# An antibody Fv against a plasmid stabilization protein

The target was a plasmid stabilization protein, or possibly one domain of it. Its binding site was largely helical, with aromatic side chains among charged ones, and extended onto neighbouring strands and loops.

Target sequence: MEKDRFNEKFVCLSQENLKAEILSIEKHIPLFKNDIKKIKDKNILLRILWVMFEIEDDYTKGAMKKSDLRGIRTYKFYIDTIYYRLAYYAVEDKKDISIVFLSIEKREDIYDKLKIYFSKKKTLLKEIKKYGL

Starting Fv: VH: EVQLVESGGGLVQPGGSLRLSCAASGFRRRIREIHWVRQAPGKGLEWVASIFTIISDTSYADSVKGRFTISADTSKNTAYLQMNSLRAEDTAVYYCARLRRIFDPYSDFPSAEYFDYWGQGTLVTVSS VL: DIQMTQSPSSLSASVGDRVTITCRASQSISSRLAWYQQKPGKAPKLLIYSASTLYSGVPSRFSGSRSGTDFTLTISSLQPEDFATYYCQQSYSDPFTFGQGTKVEIK

A model of the two together, with the target as the first chain:
């Protein structure tokens, strides 16, 4: 009973309103927007919203990746039994923290998805700089 | 550097109105949840109202329902408490406070909540 | 509404004493409890959240514990700056409620 009380605040929000809130939180690349647009389930959208709040509060919660995708972090979470990863780029310059959301995927191959995306865009930094890094 | 500042308190007659403001400055991100908590002279803390700013979801203590209205202007990172039909028992120092909610990614509800930043308070006195 | 009952209402203690303040919830609140310190004329300051987690920057002489619906704030060695009123607060359900406070006097 108590465990669902906070989510009751969102029961009146439509799928479209949840997507709008998710896309207004922080900067994001077009891949992320397209990933969010494909999601039809309000419970999944709501969980993504909360994951994004946790990342805003502490960007270090996502595991940092090395080599080809240096600077990208992924945050692992579950919805029921389904495993998801949310990828984002975060940089701290002095006391200023910049976050750019990159992609969400329910498969282990999110890194391959990002490598393909950025190879088409030439470089990771060029795409991310368009959003103010 | 990081602070909440209340304003708008003062002396008002019973039945009168006041509007309190809570301005947030120095925060890296917009504040998602603001509460008002009051303290009558020599008494303890009493929760008054809250707003979850992203969806404009509001809640009120029974003692103020129908008389007080909480709102927020996210572009100014400011919350407001409109107080109407004031009574002597509304006399108190009014604090605004930021609520943090900590979510476990495997759970549908917060794992912790707390007020980490408080303003200095603004005194409201309701007397003839 | 969930009532939070603090005891004692006040206490006097000497510098260096171990001080214990208790807070009892009228129903189960899990560990959704915070402790605040308030000095005269000042806003409350957060000490502990989730019943036992020390907030950043709070001296380690402060600790919290839970046993069922009973919650305890302990100051292991009272310092002169610990003169204040202490409040517990539940966040398990709306409306959030506070204990009535415990005044700690240094003597």
């Amino acid at each position: 009973m108590e465990k669902d009380r906070f989510n009751e605040k969102f029961v009146c929000l439509s799928q479209e309103n949840l997507k709008a809130e998710i896309l207004s939180i922080e900067k994001h690349i077009p891949l992320f927007k397209n990933d969010i647009k494909k999601i039809k389930d309000k419970n999944i959208l709501l969980r993504i919203l909360w994951v994004m709040f946790e990342i805003e509060d502490d960007y270090t919660k996502g595991a940092m990746k090395k080599s080809d995708l240096r600077g990208i972090r992924t945050y692992k979470f579950y919805i029921d039994t389904i495993y998801y990863r949310l990828a984002y780029y975060a940089v701290e310059d002095k006391k200023d923290i910049s976050i750019v959301f990159l992609s969400i995927e329910k498969r282990e191959d999110i890194y391959d998805k990002l490598k393909i995306y950025f190879s088409k865009k030439k470089t990771l930094l060029k795409e991310i700089k368009k959003y103010g890094l | 550097e990081v602070q909440l500042v209340e304003s708008g308190g003062g002396l008002v007659q019973p039945g009168g109105s006041l509007r309190l403001s809570c301005a947030a400055s120095g925060f890296r991100r917009r504040i998602r949840e603001i509460h008002w908590v009051r303290q009558a002279p020599g008494k303890g803390l009493e929760w008054v109202a809250s707003i979850f700013t992203i969806i404009s979801d509001t809640s009120y203590a029974d003692s103020v329902k129908g008389r007080f209205t909480i709102s927020a202007d996210t572009s100014k990172n400011t919350a407001y408490l409109q107080m109407n039909s004031l009574r002597a028992e509304d006399t108190a120092v009014y604090y605004c406070a930021r609520l943090r909610r900590i979510f476990d990614p495997y759970s549908d509800f917060p794992s912790a909540e707390y007020f980490d930043y408080w303003g200095q308070g603004t005194l409201v006195t309701v007397s003839s | 509404d969930i009532q939070m009952t603090q005891s004692p209402s006040s206490l006097s203690a000497s510098v260096g004493d171990r001080v214990t303040i208790t807070c009892r919830a009228s129903q189960s609140i899990s560990s959704r409890l915070a402790w605040y310190q308030q000095k005269p004329g000042k806003a409350p300051k957060l000490l502990i959240y989730s019943a036992s987690t020390l907030y950043s920057g709070v001296p380690s002489r402060f600790s919290g514990s839970r046993s069922g619906t009973d919650f305890t704030l302990t100051i292991s060695s009272l310092q002169p700056e610990d003169f204040a009123t202490y409040y517990c607060q539940q966040s398990y359900s709306d409306p959030f409620t506070f204990g009535q406070g415990t005044k700690v006097e240094i003597k």

Antibody residues are labelled VH or VL, and all others belong to the target. Numbering runs sequentially along each chain and follows no antibody scheme. All structures and effects on binding were computed, not measured.

## The rim of the site and CDR-H3

The first variant combined VH R30Y with VL Y92H. The arginine had grazed E21 and S24, while the tyrosine had rested against E2. The pair was predicted to impair binding and was dropped. No reliable pose emerged to explain the loss, and neither mutation could be blamed individually.

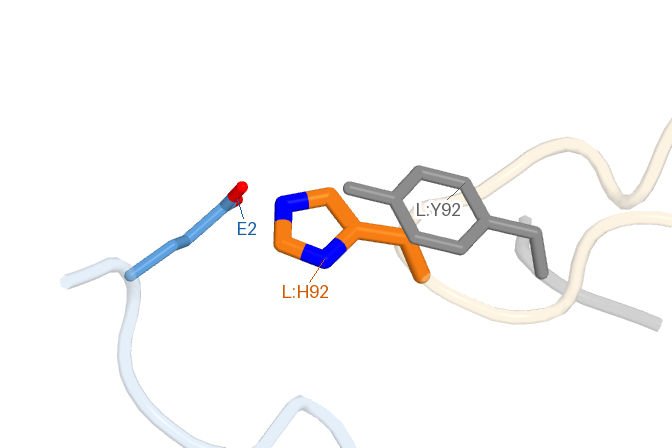
VL Y92H beside target E2, with the old side chain in gray, the new one in orange and the target in blue. The close-ups each come from a single predicted structure, whose polar contacts are dashed; only those that persist from model to model count as bonds in the text.

VH R101P replaced a CDR-H3 arginine that lay against F6. It was predicted to be neutral and was not kept. Proline only brushed E54, but VH E33 gained a salt bridge to R5, which may have offset the lost contact.

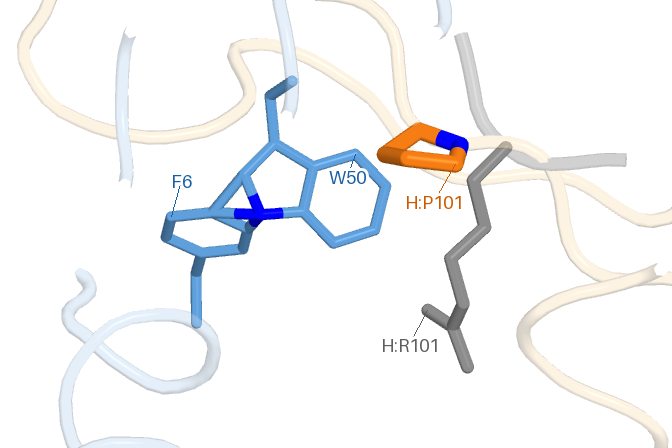
VH R101P with target F6 and W50.

Next, VH D108Y changed an aspartate at the fringe of K3 and R47, and VL R32S removed an arginine paired with E2. Predicted affinity hardly moved, so the starting design remained the current lead. The tyrosine met I79 and hydrogen-bonded to D80, while the serine found no lasting partner. Either gain and loss cancelled, or neither mattered much.

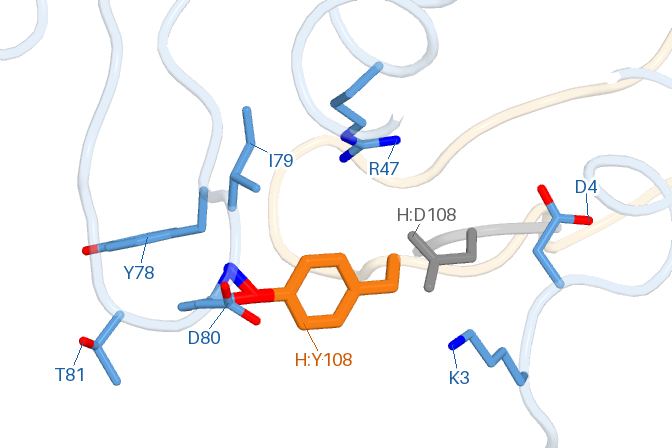
VH D108Y amid target residues including K3, R47, I79 and D80.

In CDR-H2, VH S59E put an acid in place of a serine that lightly touched K9. The mutation was predicted to be deleterious and was discarded. A nearby lysine might seem to suit glutamate, but without a dependable pose the cause remained unclear.

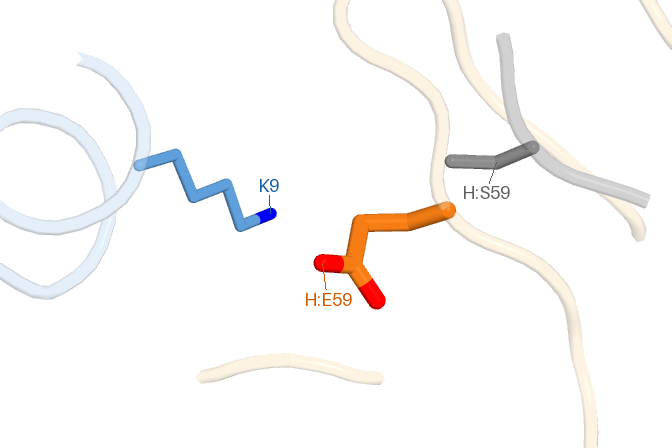
VH S59E near target K9.

VH F109P exchanged a ring lying against K3 for proline. This was predicted to be harmless, though it did not displace the current lead. Proline settled against D4, and VH E33 and VL D94 formed salt bridges with R5. These perhaps compensated for VH F103 leaving F6 and VL Y92 leaving E2.

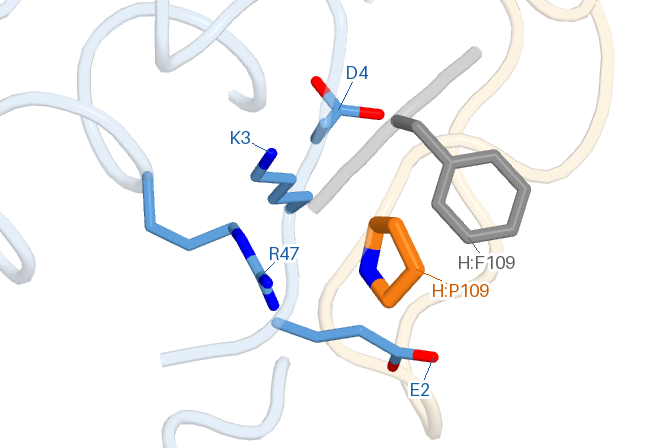
VH F109P with target E2, K3, D4 and R47.

## Around the target's N-terminus

VL R32Y substituted tyrosine for the CDR-L1 arginine that formed a salt bridge with E2. Predicted affinity increased greatly, and this variant became the current lead. The tyrosine lay against K3 and the pose shifted, bringing VH F103 to V51, VH P105 to F77 and VH D108 to R5. An aromatic ring can cover a lysine's aliphatic stem without repelling its charge. Since the earlier variant with serine here had brought no gain, the ring probably contributed more than removal of the arginine did, although that variant carried a second mutation.

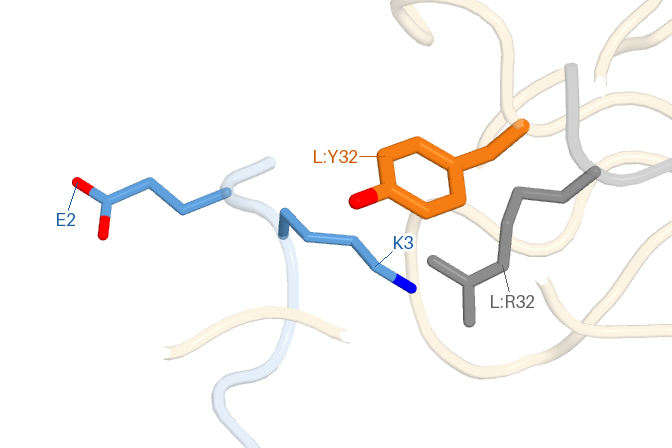
VL R32Y beside target E2 and K3.

VH F109S and VL Y92W were then made together. The phenylalanine had covered K3, D4 and R5, and the tyrosine had contacted E2 and K3. The combination was predicted to be neutral and was left behind. Serine kept only faint contact with K3 and D4, whereas tryptophan retained both partners and added a backbone hydrogen bond to K3, possibly balancing the loss.

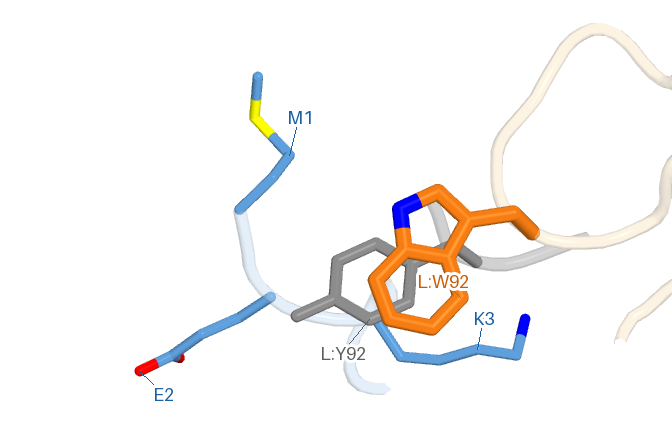
VL Y92W with target M1, E2 and K3.

VH E113L replaced the glutamate that formed a salt bridge with K3. It was predicted to be very harmful and was rejected. The complex could not be modelled with confidence, but leucine would plausibly have left the lysine without a countercharge.

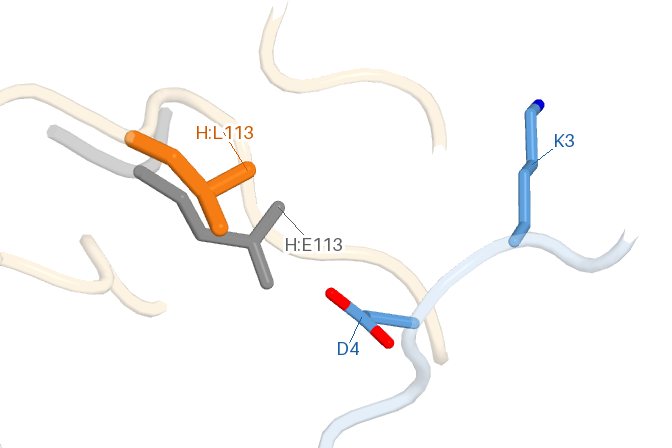
VH E113L near target K3 and D4.

## The aromatic patch and its surroundings

VH F52L and VH I54K altered two hydrophobic CDR-H2 residues. The phenylalanine had nestled against F10, W50 and F53, and the isoleucine against E21 and F53. Predicted affinity decreased sharply, and the current lead stood. There was no trustworthy pose. Losing a ring or placing a charge beside this aromatic patch could each have been costly, but the variant did not separate them.

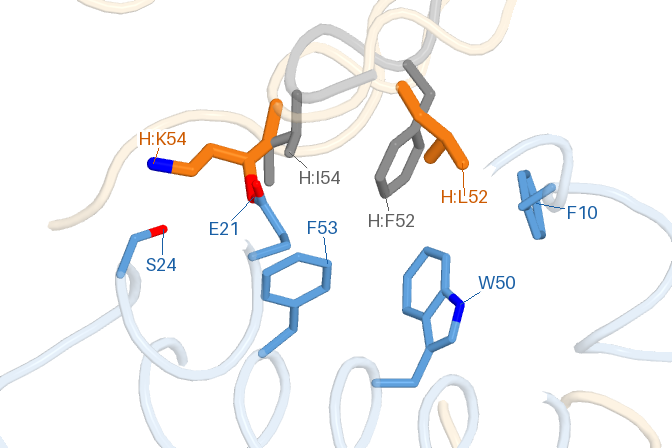
VH F52L and VH I54K with target F10, E21, S24, W50 and F53.

The next variant paired VH R30K with VH S107A. The arginine had no stable contact in the current lead, and the serine only skimmed R47. Together they were predicted to improve binding, and both were carried forward. The alanine's backbone hydrogen-bonded to R47, while the lysine had no steady partner. Nearby, VH R28 gained a salt bridge to E26, a hydrogen bond to the I97 backbone and contact with I99. The benefit may have come from loop adjustments, with neither mutation's share established.

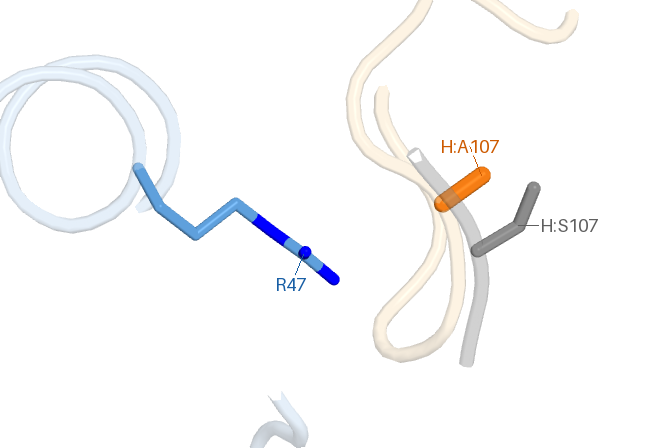
VH S107A beside target R47.

VH F109W enlarged the ring that sat against K3 and D4. The mutation was predicted to be strongly deleterious and was not adopted. Tryptophan scarcely reached K3, and VH R28 lost I99. Because variants with proline or serine here had been tolerated, excess bulk seemed a likelier cause than a need for phenylalanine.

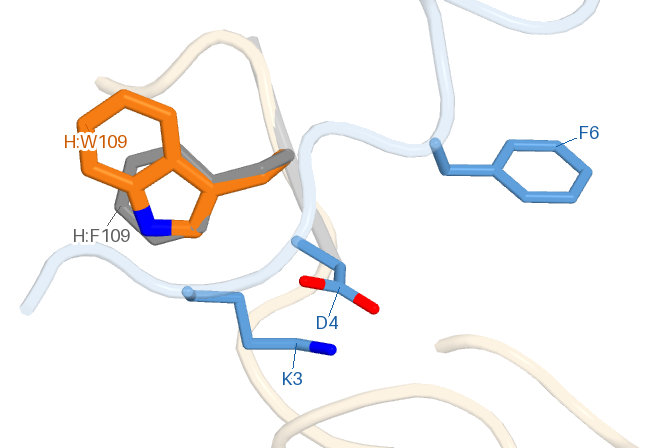
VH F109W with target K3, D4 and F6.

VH Y106K placed lysine where a tyrosine had leaned on Y78. It was predicted to impair binding, leaving the current lead unchanged. Lysine still touched Y78, so the contacts alone did not explain the result. A flexible, charged chain may have matched that ring less well than another aromatic did.

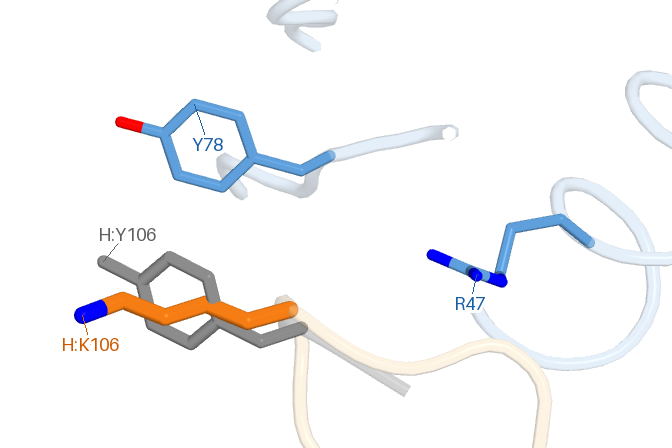
VH Y106K with target R47 and Y78.

VH R101F and VH F109Q came as a pair. The arginine had rested on F6, close to the like charges of K3 and K9, and the phenylalanine on K3 and D4. This variant was predicted to be severely harmful and was set aside. No convincing pose was available to explain it. Any relief of charge repulsion was apparently outweighed, though either mutation could have been responsible.

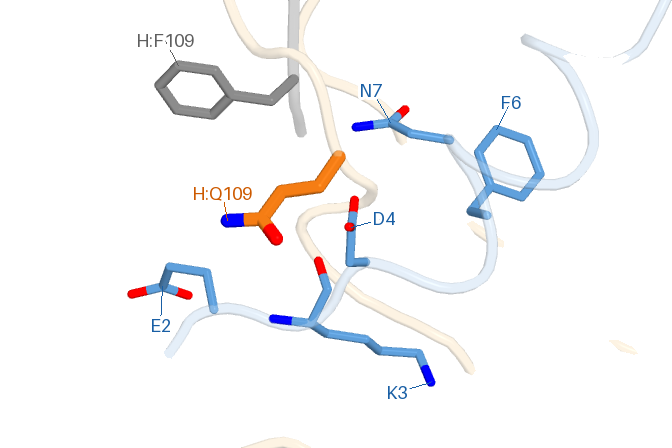
VH F109Q among target E2, K3, D4, F6 and N7.

## The acidic end of the helix

VH R29G removed a CDR-H1 side chain that lay along E56 and formed a salt bridge with D57. The mutation was predicted to be beneficial and joined the current lead. Glycine made only glancing contact with E56, but VH R28 now lay against that residue, VH F52 reached F6 and VH I55 reached C12. Glycine's small size and flexibility may have let the loops settle better, while other VH arginines still paired with D57.

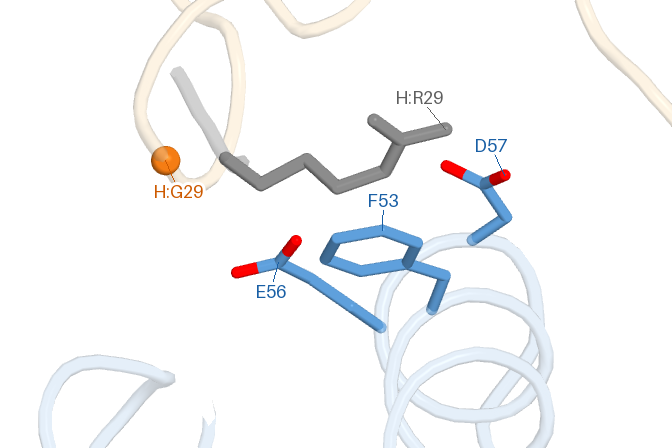
VH R29G with target F53, E56 and D57.

VH I102V and VL D94Y changed two marginal contacts, the isoleucine's with E54 and K61 and the aspartate's with K9. Predicted affinity was essentially unchanged, and neither mutation was retained. Valine still grazed E54 and tyrosine had no consistent partner, suggesting that these positions contributed little.

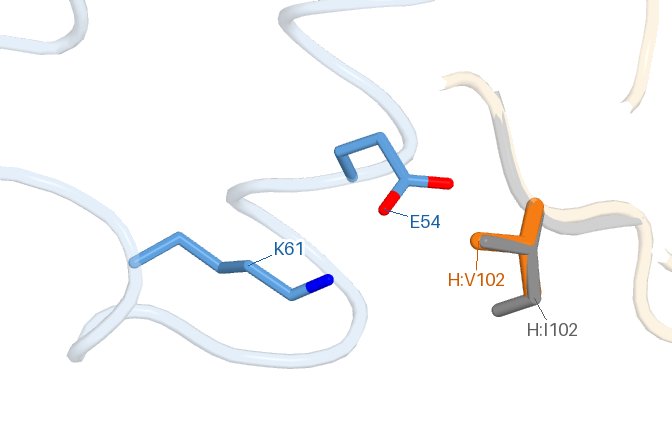
VH I102V near target E54 and K61.

## The interface as a whole

The best design carried VL R32Y, VH R29G, VH R30K and VH S107A. It was predicted to bind far better than the starting Fv, and its interface was modelled with confidence.

Final Fv: VH: EVQLVESGGGLVQPGGSLRLSCAASGFRGKIREIHWVRQAPGKGLEWVASIFTIISDTSYADSVKGRFTISADTSKNTAYLQMNSLRAEDTAVYYCARLRRIFDPYADFPSAEYFDYWGQGTLVTVSS VL: DIQMTQSPSSLSASVGDRVTITCRASQSISSYLAWYQQKPGKAPKLLIYSASTLYSGVPSRFSGSRSGTDFTLTISSLQPEDFATYYCQQSYSDPFTFGQGTKVEIK

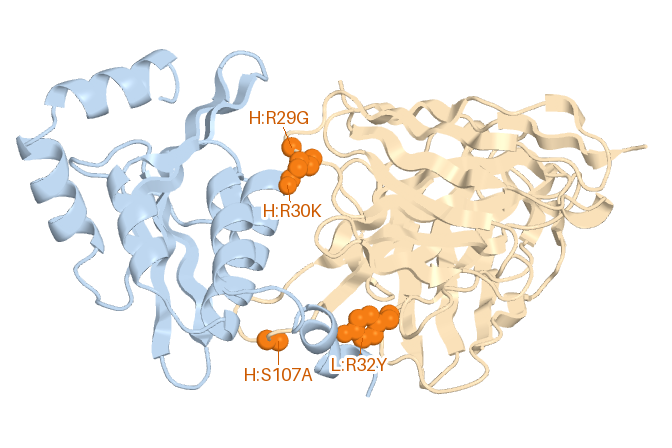
The final complex, with the target in pale blue, the binder in pale orange and the side chains that differ from the start as orange spheres.

The predictions favored a hydrophobic centre, with VH F52, VH I54, VH I55 and VH F103 covering the patch formed by F6, F10, W50 and F53. Beside it, Y78 was better served by the ring of VH Y106 than by lysine. The clearest single-mutation evidence concerned K3, which was best matched by tyrosine at VL 32 together with an acid at VH 113.

Basic side chains met the target's acids in the final model: VH R28 paired with E26, VH K30 with E21, and VH R32, VH R98 and VH R100 with D57. Their individual contributions were not isolated. Small residues were favored at VH 29, even at the cost of a salt bridge, and at VH 107 in combination with VH R30K.

The predictions argued against tryptophan at VH 109, glutamate at VH 59, lysine at VH 106 and leucine at VH 113. They also disfavored the pairs VH R30Y with VL Y92H, VH R101F with VH F109Q, and VH F52L with VH I54K. Overall, they favored keeping the aromatic patch covered and giving K3 both a ring and a countercharge.